Designing a minibinder against acyl-CoA thioester hydrolase

This site on acyl-CoA thioester hydrolase posed a mixed chemical problem. A strand presented backbone groups available for hydrogen bonding alongside both nonpolar and charged side chains, with a tyrosine-rich loop nearby. A binder covering such a surface has to fit its shape while compensating any polar groups it takes out of water.

Target sequence: MFEHATKIRVRYGETDQMGYMYYGNYAEFYEVGRVEMLRSLGLTYSGMEESGIKMPVLELHCKYLKPALYDEEITVNVIMDKMPGIRIHFRYELFNEKQELINTGETLLVFINMKTNRPCLPSQEFLDKLKPFFE

Starting minibinder, 89 residues: SLFASLPITLLGFIVYIVIEREDGIHYTTIKIKDPNGDVYEFNATGDSASVELYVDDEDDPDDTWYLLDINVKIDGDIPEFDIKLEVLN

Modelled complex:
Amino acid sequence: MFEHATKIRVRYGETDQMGYMYYGNYAEFYEVGRVEMLRSLGLTYSGMEESGIKMPVLELHCKYLKPALYDEEITVNVIMDKMPGIRIHFRYELFNEKQELINTGETLLVFINMKTNRPCLPSQEFLDKLKPFFE
Amino acid sequence: SLFASLPITLLGFIVYIVIEREDGIHYTTIKIKDPNGDVYEFNATGDSASVELYVDDEDDPDDTWYLLDINVKIDGDIPEFDIKLEVLN
């Protein structure tokens, strides 16, 4: 199992007049979280795409439990429960500054060869860097 | 007023879901752009919305079809989004 936490501050444009963040844009928070998780291993979306592999989303589940407030720092915890293959699965748990769970989600993504537009495995480097967490 | 939104891209589909609430009633708009560039809009009133969309991949010689299945549920003040894309060959 691999986990990585990223902190994101709620911006003014994401809130109402009273400073409450509506239940919006959490899919963007998920993306930031998984990008930073991979970056912590030295893996980047840009590097993957330069090598000819993209990772689009196939499925999204998102449940909005509590609102967040303007200027509040949200912790985005990203969890991988299993080694990826042609598909990669992420779970998301978002916490406010009081450590309350405010949002949960899941994404299923697929690796696509950009030249053939067909499902493929990620690079061996990608797999090797994740392997220690799933032995 | 804006209650919740979800912009998401899934394998060449651009999906934008907006829930507005006025006088305790939710209004859901689902906008979709498919991989062929075609645009769809669906509207629902109340605490749920569902969309099922079949799209042919016009550029795929293997006659690939996509099934996009969107379900929105609002339980009290808790919106829940479930979006799935199935590839059919």

All structures and binding effects here were computed, and would need experiments to confirm them. The starting binder met the target mainly through its own strands 1 and 7. Each variant was made from, and compared with, the baseline, meaning the best design up to that point. Mutations always refer to the binder.

1. I8F and L11I changed a strand 1 isoleucine resting on target L60 and a loop leucine that touched target P56 and shared a backbone hydrogen bond with V57. The modelled interaction got much weaker, and both were dropped. No reliable binding pose emerged, so the cause was uncertain. The larger ring may have been too bulky, or isoleucine's branch next to the backbone may have disturbed the loop.

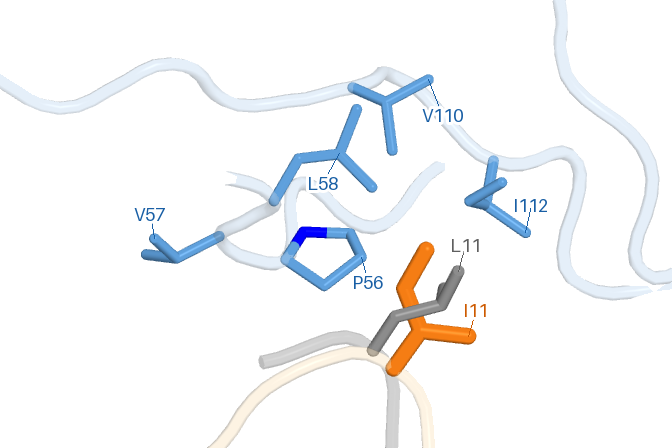
L11I near target P56, V57 and L58, with the old side chain gray, the new one orange and target residues blue. Here and below, any dashes link polar atoms that lie close in one sampled model; the text counts only contacts that most of the models share.

2. P79W and F81I altered strand 7 residues that both touched target Y64, with backbones paired to target Y64 and C62, respectively. The combination was predicted to be neutral and was not kept. Those contacts survived and W79 reached target Y23, but binder L6 left target L60. Gains and losses may have cancelled.

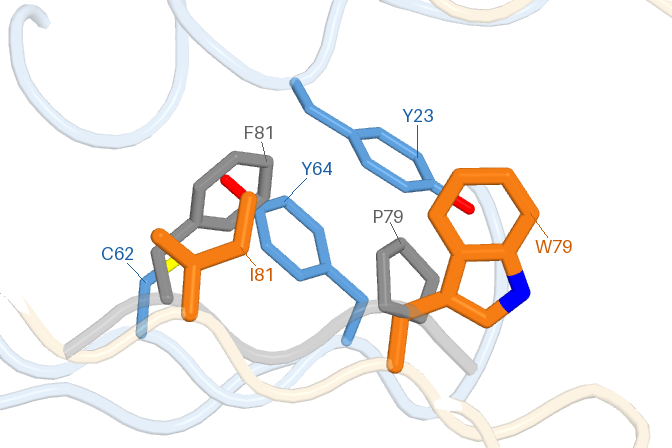
F81I and P79W beside target Y23, C62 and Y64.

3. I78W enlarged a residue lying against target K63 and L65, while D82V replaced an aspartate that grazed target L60 and H61. Predicted binding stayed about the same, as did the baseline. W78 spread along target Y64 through P67, and V82 met target H61. Covering more of this surface apparently brought little net benefit.

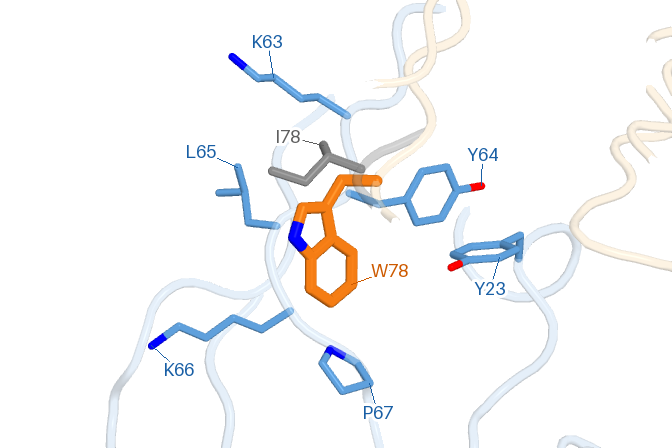
I78W with target Y23 and K63 through P67.

4. Y16D in strand 2 and V87I in strand 7 changed residues with no persistent target contact. The pair was predicted to be beneficial and entered the baseline. D16 remained off the interface, and I87 only brushed target L58, so the contacts did not explain the gain.

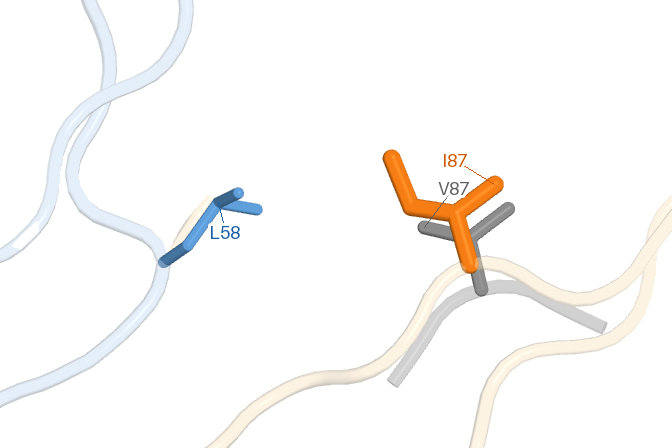
V87I near target L58.

5. D62E lengthened a loop aspartate that formed a salt bridge with target R118, and D77L replaced another that lightly touched target Y23 and Y64. The modelled interaction got weaker, leaving the baseline unchanged. E62 lay against R118 without the salt bridge, while L77 had no lasting target contact. Either the lost charge pairing or a nonpolar residue at position 77 could have been responsible.

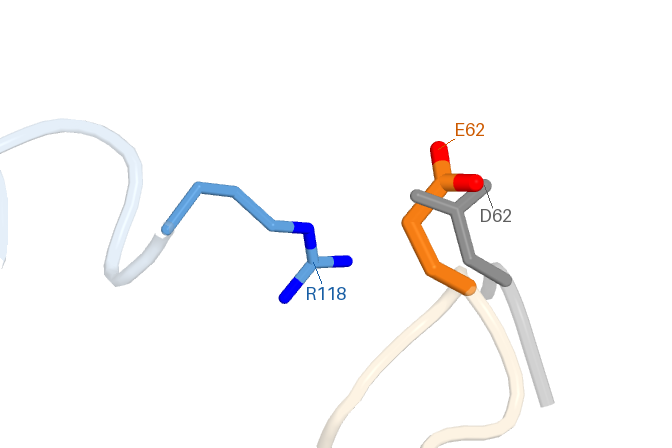
D62E beside target R118.

6. S5L replaced a serine that hydrogen-bonded to target G24 and Y64 through backbone groups, and T9D added charge where threonine skimmed target V57. This variant was expected to be a much weaker binder and was set aside. L5 touched G24 but lost those hydrogen bonds. Binder A4 and L6 also lost their packing on target Y23 and L60, suggesting that strand 1 had shifted.

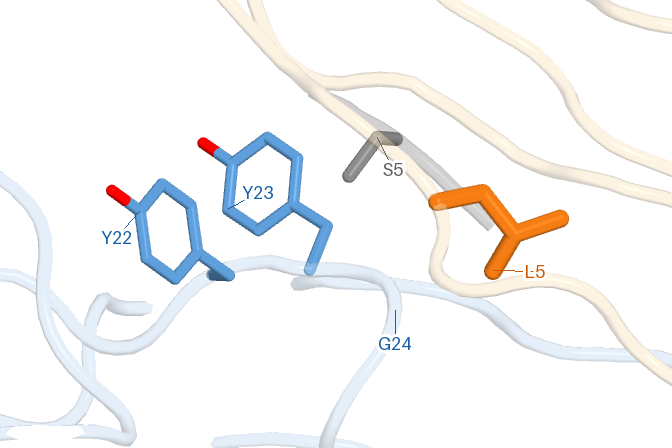
S5L with target Y22, Y23 and G24.

7. I8M and I83K both involved target L60, which binder I8 leaned on and binder I83 paired with through the backbone. Together they were predicted to be highly deleterious, and neither was retained. The model could not place the binder with confidence. A charge beside the target's leucine may have been costly, as may methionine's greater flexibility.

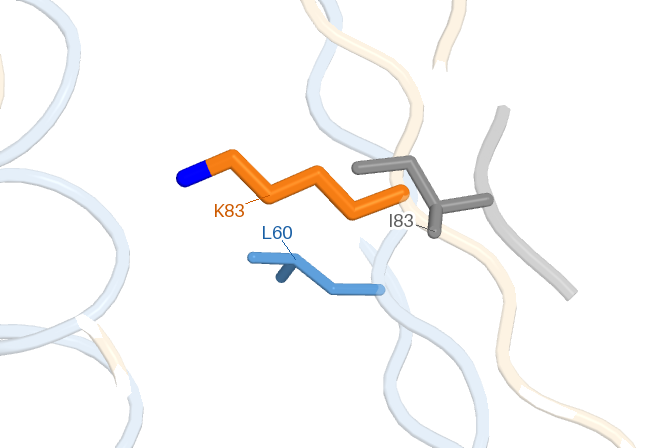
I83K next to target L60.

8. T64D in a loop and I70V in strand 6 changed residues that made no consistent contact with the target. The pair was predicted to be harmful and was discarded. D64 formed a salt bridge with target R118, while binder D60 lost its own. The new acid seemed to displace an existing partner, though that exchange alone did not explain the decline.

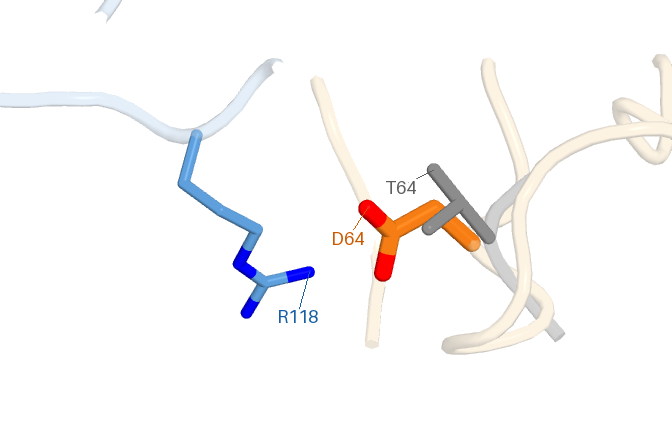
T64D near target R118.

9. D62E returned, again replacing the aspartate bridged to target R118, now with V72I at a strand 6 position off the interface. The modelled interaction got stronger, and both mutations were carried forward. This time E62 both lay against R118 and kept the salt bridge, while I72 remained out of contact. Glutamate's reach may have helped, or I72 may have improved internal packing. Given variant 5, any benefit of D62E seemed to depend on its surroundings.

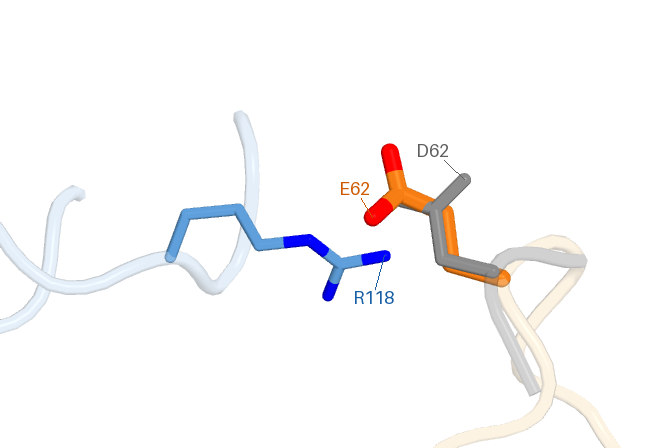
D62E with target R118.

10. L11R put a charge where leucine touched target P56 and paired with the V57 backbone. I83T made a smaller, more polar residue of an isoleucine that both packed against and hydrogen-bonded to target L60. Predicted binding fell sharply, so the baseline stood. There was no dependable pose to inspect, but both mutations plausibly weakened nonpolar packing along the target strand.

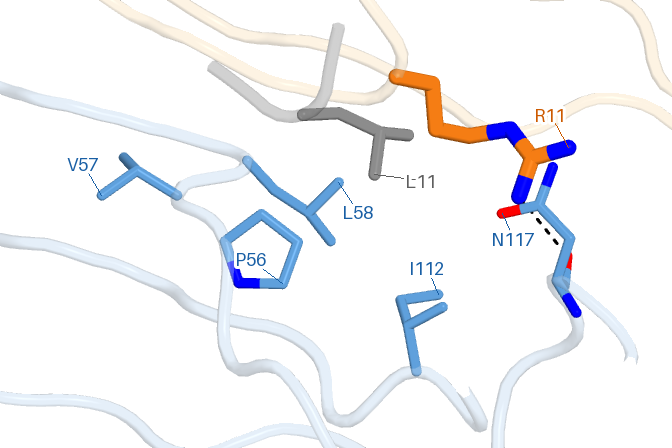
L11R among target P56, V57, L58, I112 and N117.

11. D77H replaced an aspartate that now touched target M21 and made a backbone hydrogen bond with Y23, while I78V shortened the residue on target K63 and L65. The variant was expected to be a far weaker binder and was not adopted. H77 only grazed Y23, and V78 kept K63 but lost L65. Binder S5 also lost its hydrogen bond to target Y22, suggesting a poorer fit against the tyrosine-rich loop.

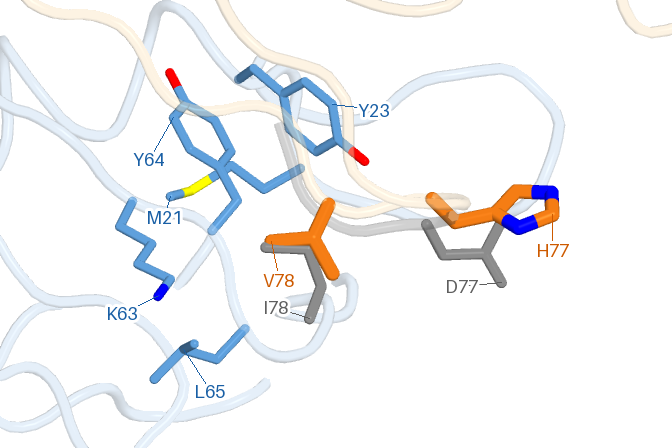
I78V and D77H with target M21, Y23, K63, Y64 and L65.

12. I8M, at the contact with target L60, was combined with F81V, which removed a ring lying against target C62 and Y64. The modelled interaction got much weaker, and both were rejected. M8 still touched L60, while V81 kept Y64 and its backbone bond but no longer packed against C62. Farther away, binder L2 and S5 lost target Y22, and binder L11 lost its bond to target V57. Variant 2 had tolerated isoleucine at position 81, so valine may have been too small, or M8 may have unsettled strand 1.

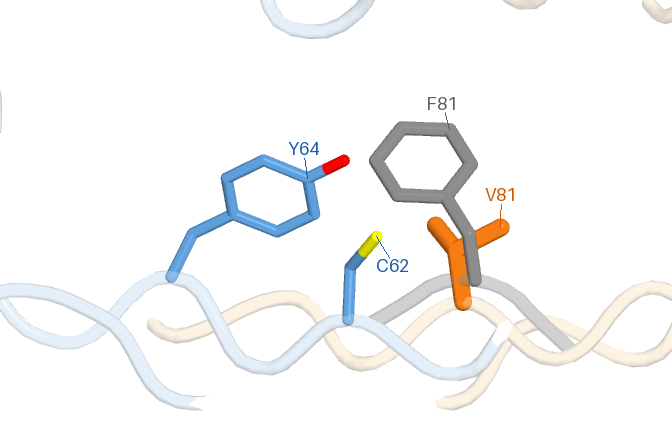
F81V beside target C62 and Y64.

13. L6V shortened a leucine resting on target L60, and D82M replaced the aspartate at the fringe of target L60 and H61. The pair was predicted to be very harmful and went no further. V6 fell short of L60, and M82 settled on H61. The contacts with target Y22 and V57 lost in variant 12 disappeared again. Since position 82 had accepted a nonpolar residue in variant 3, L6V was the likelier cause.

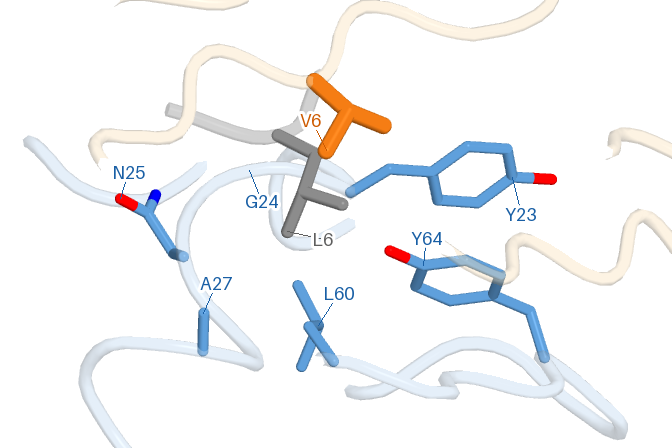
L6V with target Y23, G24, N25, A27, L60 and Y64.

14. L10I moved the branch point of a side chain lying on target V57 and L58. D77W replaced the aspartate that touched target M21 and bonded to Y23. The outcome was predicted to be strongly deleterious, and the baseline was retained. I10 kept both neighbours, while W77 kept the backbone hydrogen bond but lost M21. These modest changes did not fully explain so large a drop, although they fitted a preference for aspartate at position 77.

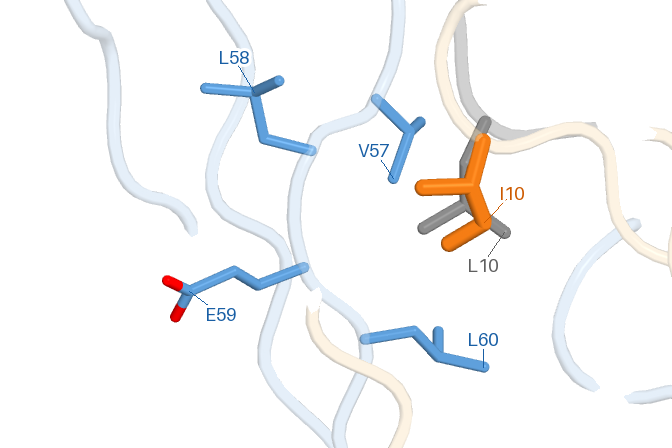
L10I alongside target V57 through L60.

15. P7S replaced a strand 1 proline that rested against target N25, and G12D changed a loop glycine without a regular target contact. This variant was expected to be a stronger binder and became the baseline. S7 made a backbone hydrogen bond with N25, D12 stayed off the target, and binder L85 lost its packing on target L58. Serine has the backbone NH that proline lacks and generally suits a strand better, which may have helped, though G12D could also have contributed.

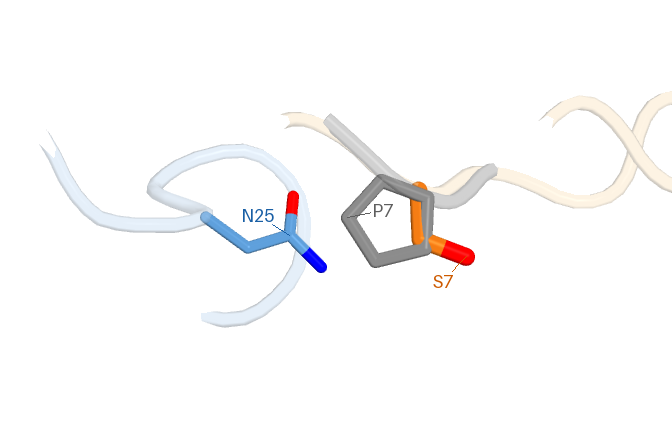
P7S next to target N25.

16. I78A trimmed the side chain on target K63 and L65, while K84T replaced a lysine lying against target E59. The mutations were predicted to be harmless but offered no gain and were not kept. A78 touched target Y64 instead, and T84 still met E59. Neither bulk at 78 nor charge at 84 appeared essential, which made D77H the stronger suspect in variant 11.

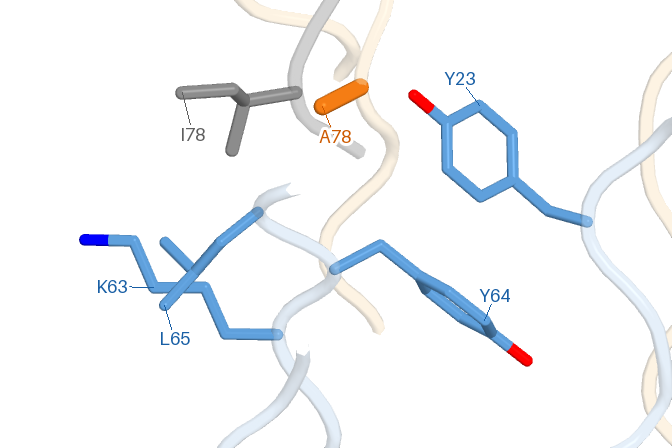
I78A near target Y23, K63, Y64 and L65.

17. L10D placed an acid at the contact with target V57 and L58, and I83F enlarged the residue packed against and backbone-paired with target L60. The modelled interaction got far weaker, and the baseline held. No trustworthy pose was obtained. Burying a carboxylate among nonpolar groups was one plausible penalty, and crowding by the ring was another.

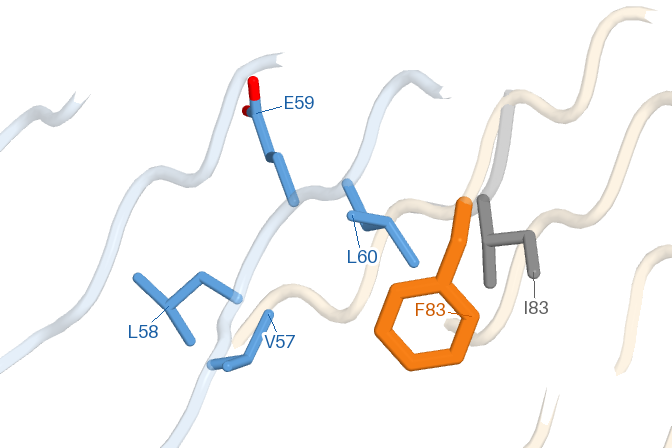
I83F with target V57 through L60.

18. S5E changed a serine that now hydrogen-bonded to target Y22, with backbone bonds to Y23 and Y64. T45I altered a strand 4 residue outside the interface. The pair was predicted to be neutral and was not carried forward. E5 preserved those bonds and also lay against target Y22 and G24. Set beside variant 6, this suggested that keeping the hydrogen bonds mattered more than side-chain size.

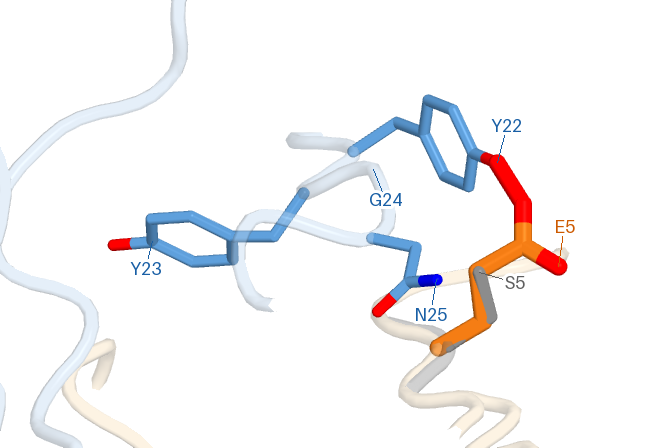
S5E beside target Y22, Y23, G24 and N25.

The best design overall was variant 15, carrying P7S, G12D, Y16D, D62E, V72I and V87I. It was expected to be a much stronger binder than the start, and its interface was modelled with confidence.

Final sequence: SLFASLSITLLDFIVDIVIEREDGIHYTTIKIKDPNGDVYEFNATGDSASVELYVDDEDDPEDTWYLLDINIKIDGDIPEFDIKLEILN

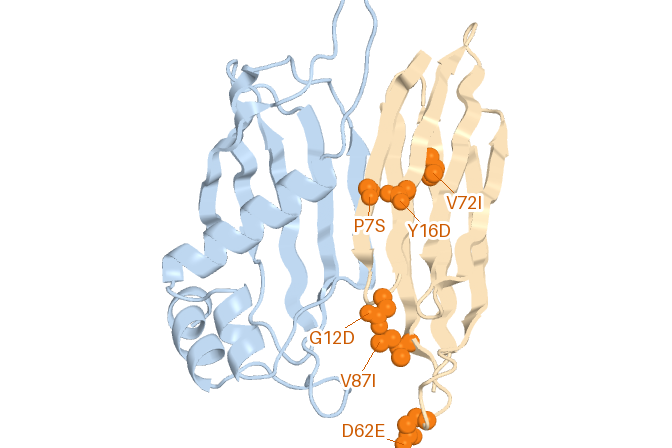
The final complex, with the target pale blue, the binder pale orange and side chains that differ from the start as orange spheres.

The predictions favored a binder that paired its backbone with the target and packed nonpolar side chains around those bonds. Binder P79, F81, I83 and L85 paired with target Y64, C62, L60 and L58, respectively, and binder L11 with target V57. Binder L6, I8 and I83 gathered around target L60, while binder L10 and L11 covered target P56 through L58. Every variant that altered any of binder L6, I8, L10, L11 or I83 fared much worse, even with conservative substitutions. Mutations always came in pairs, however, so individual preferences remained inferences.

At the target's tyrosine-rich loop, the models favored backbone hydrogen bonds involving binder positions 3, 5 and 7, with serine or glutamate at 5, serine over proline at 7, and aspartate nearby at 77. Binder position 81 accepted phenylalanine or isoleucine, and an acid at 62 appeared most useful when it kept its salt bridge to target R118. Binder positions 78, 79, 82 and 84 allowed more freedom. The predictions argued against adding charge to the aliphatic cluster, shrinking or reshaping its side chains, replacing binder D77, or adding a competing acid beside target R118.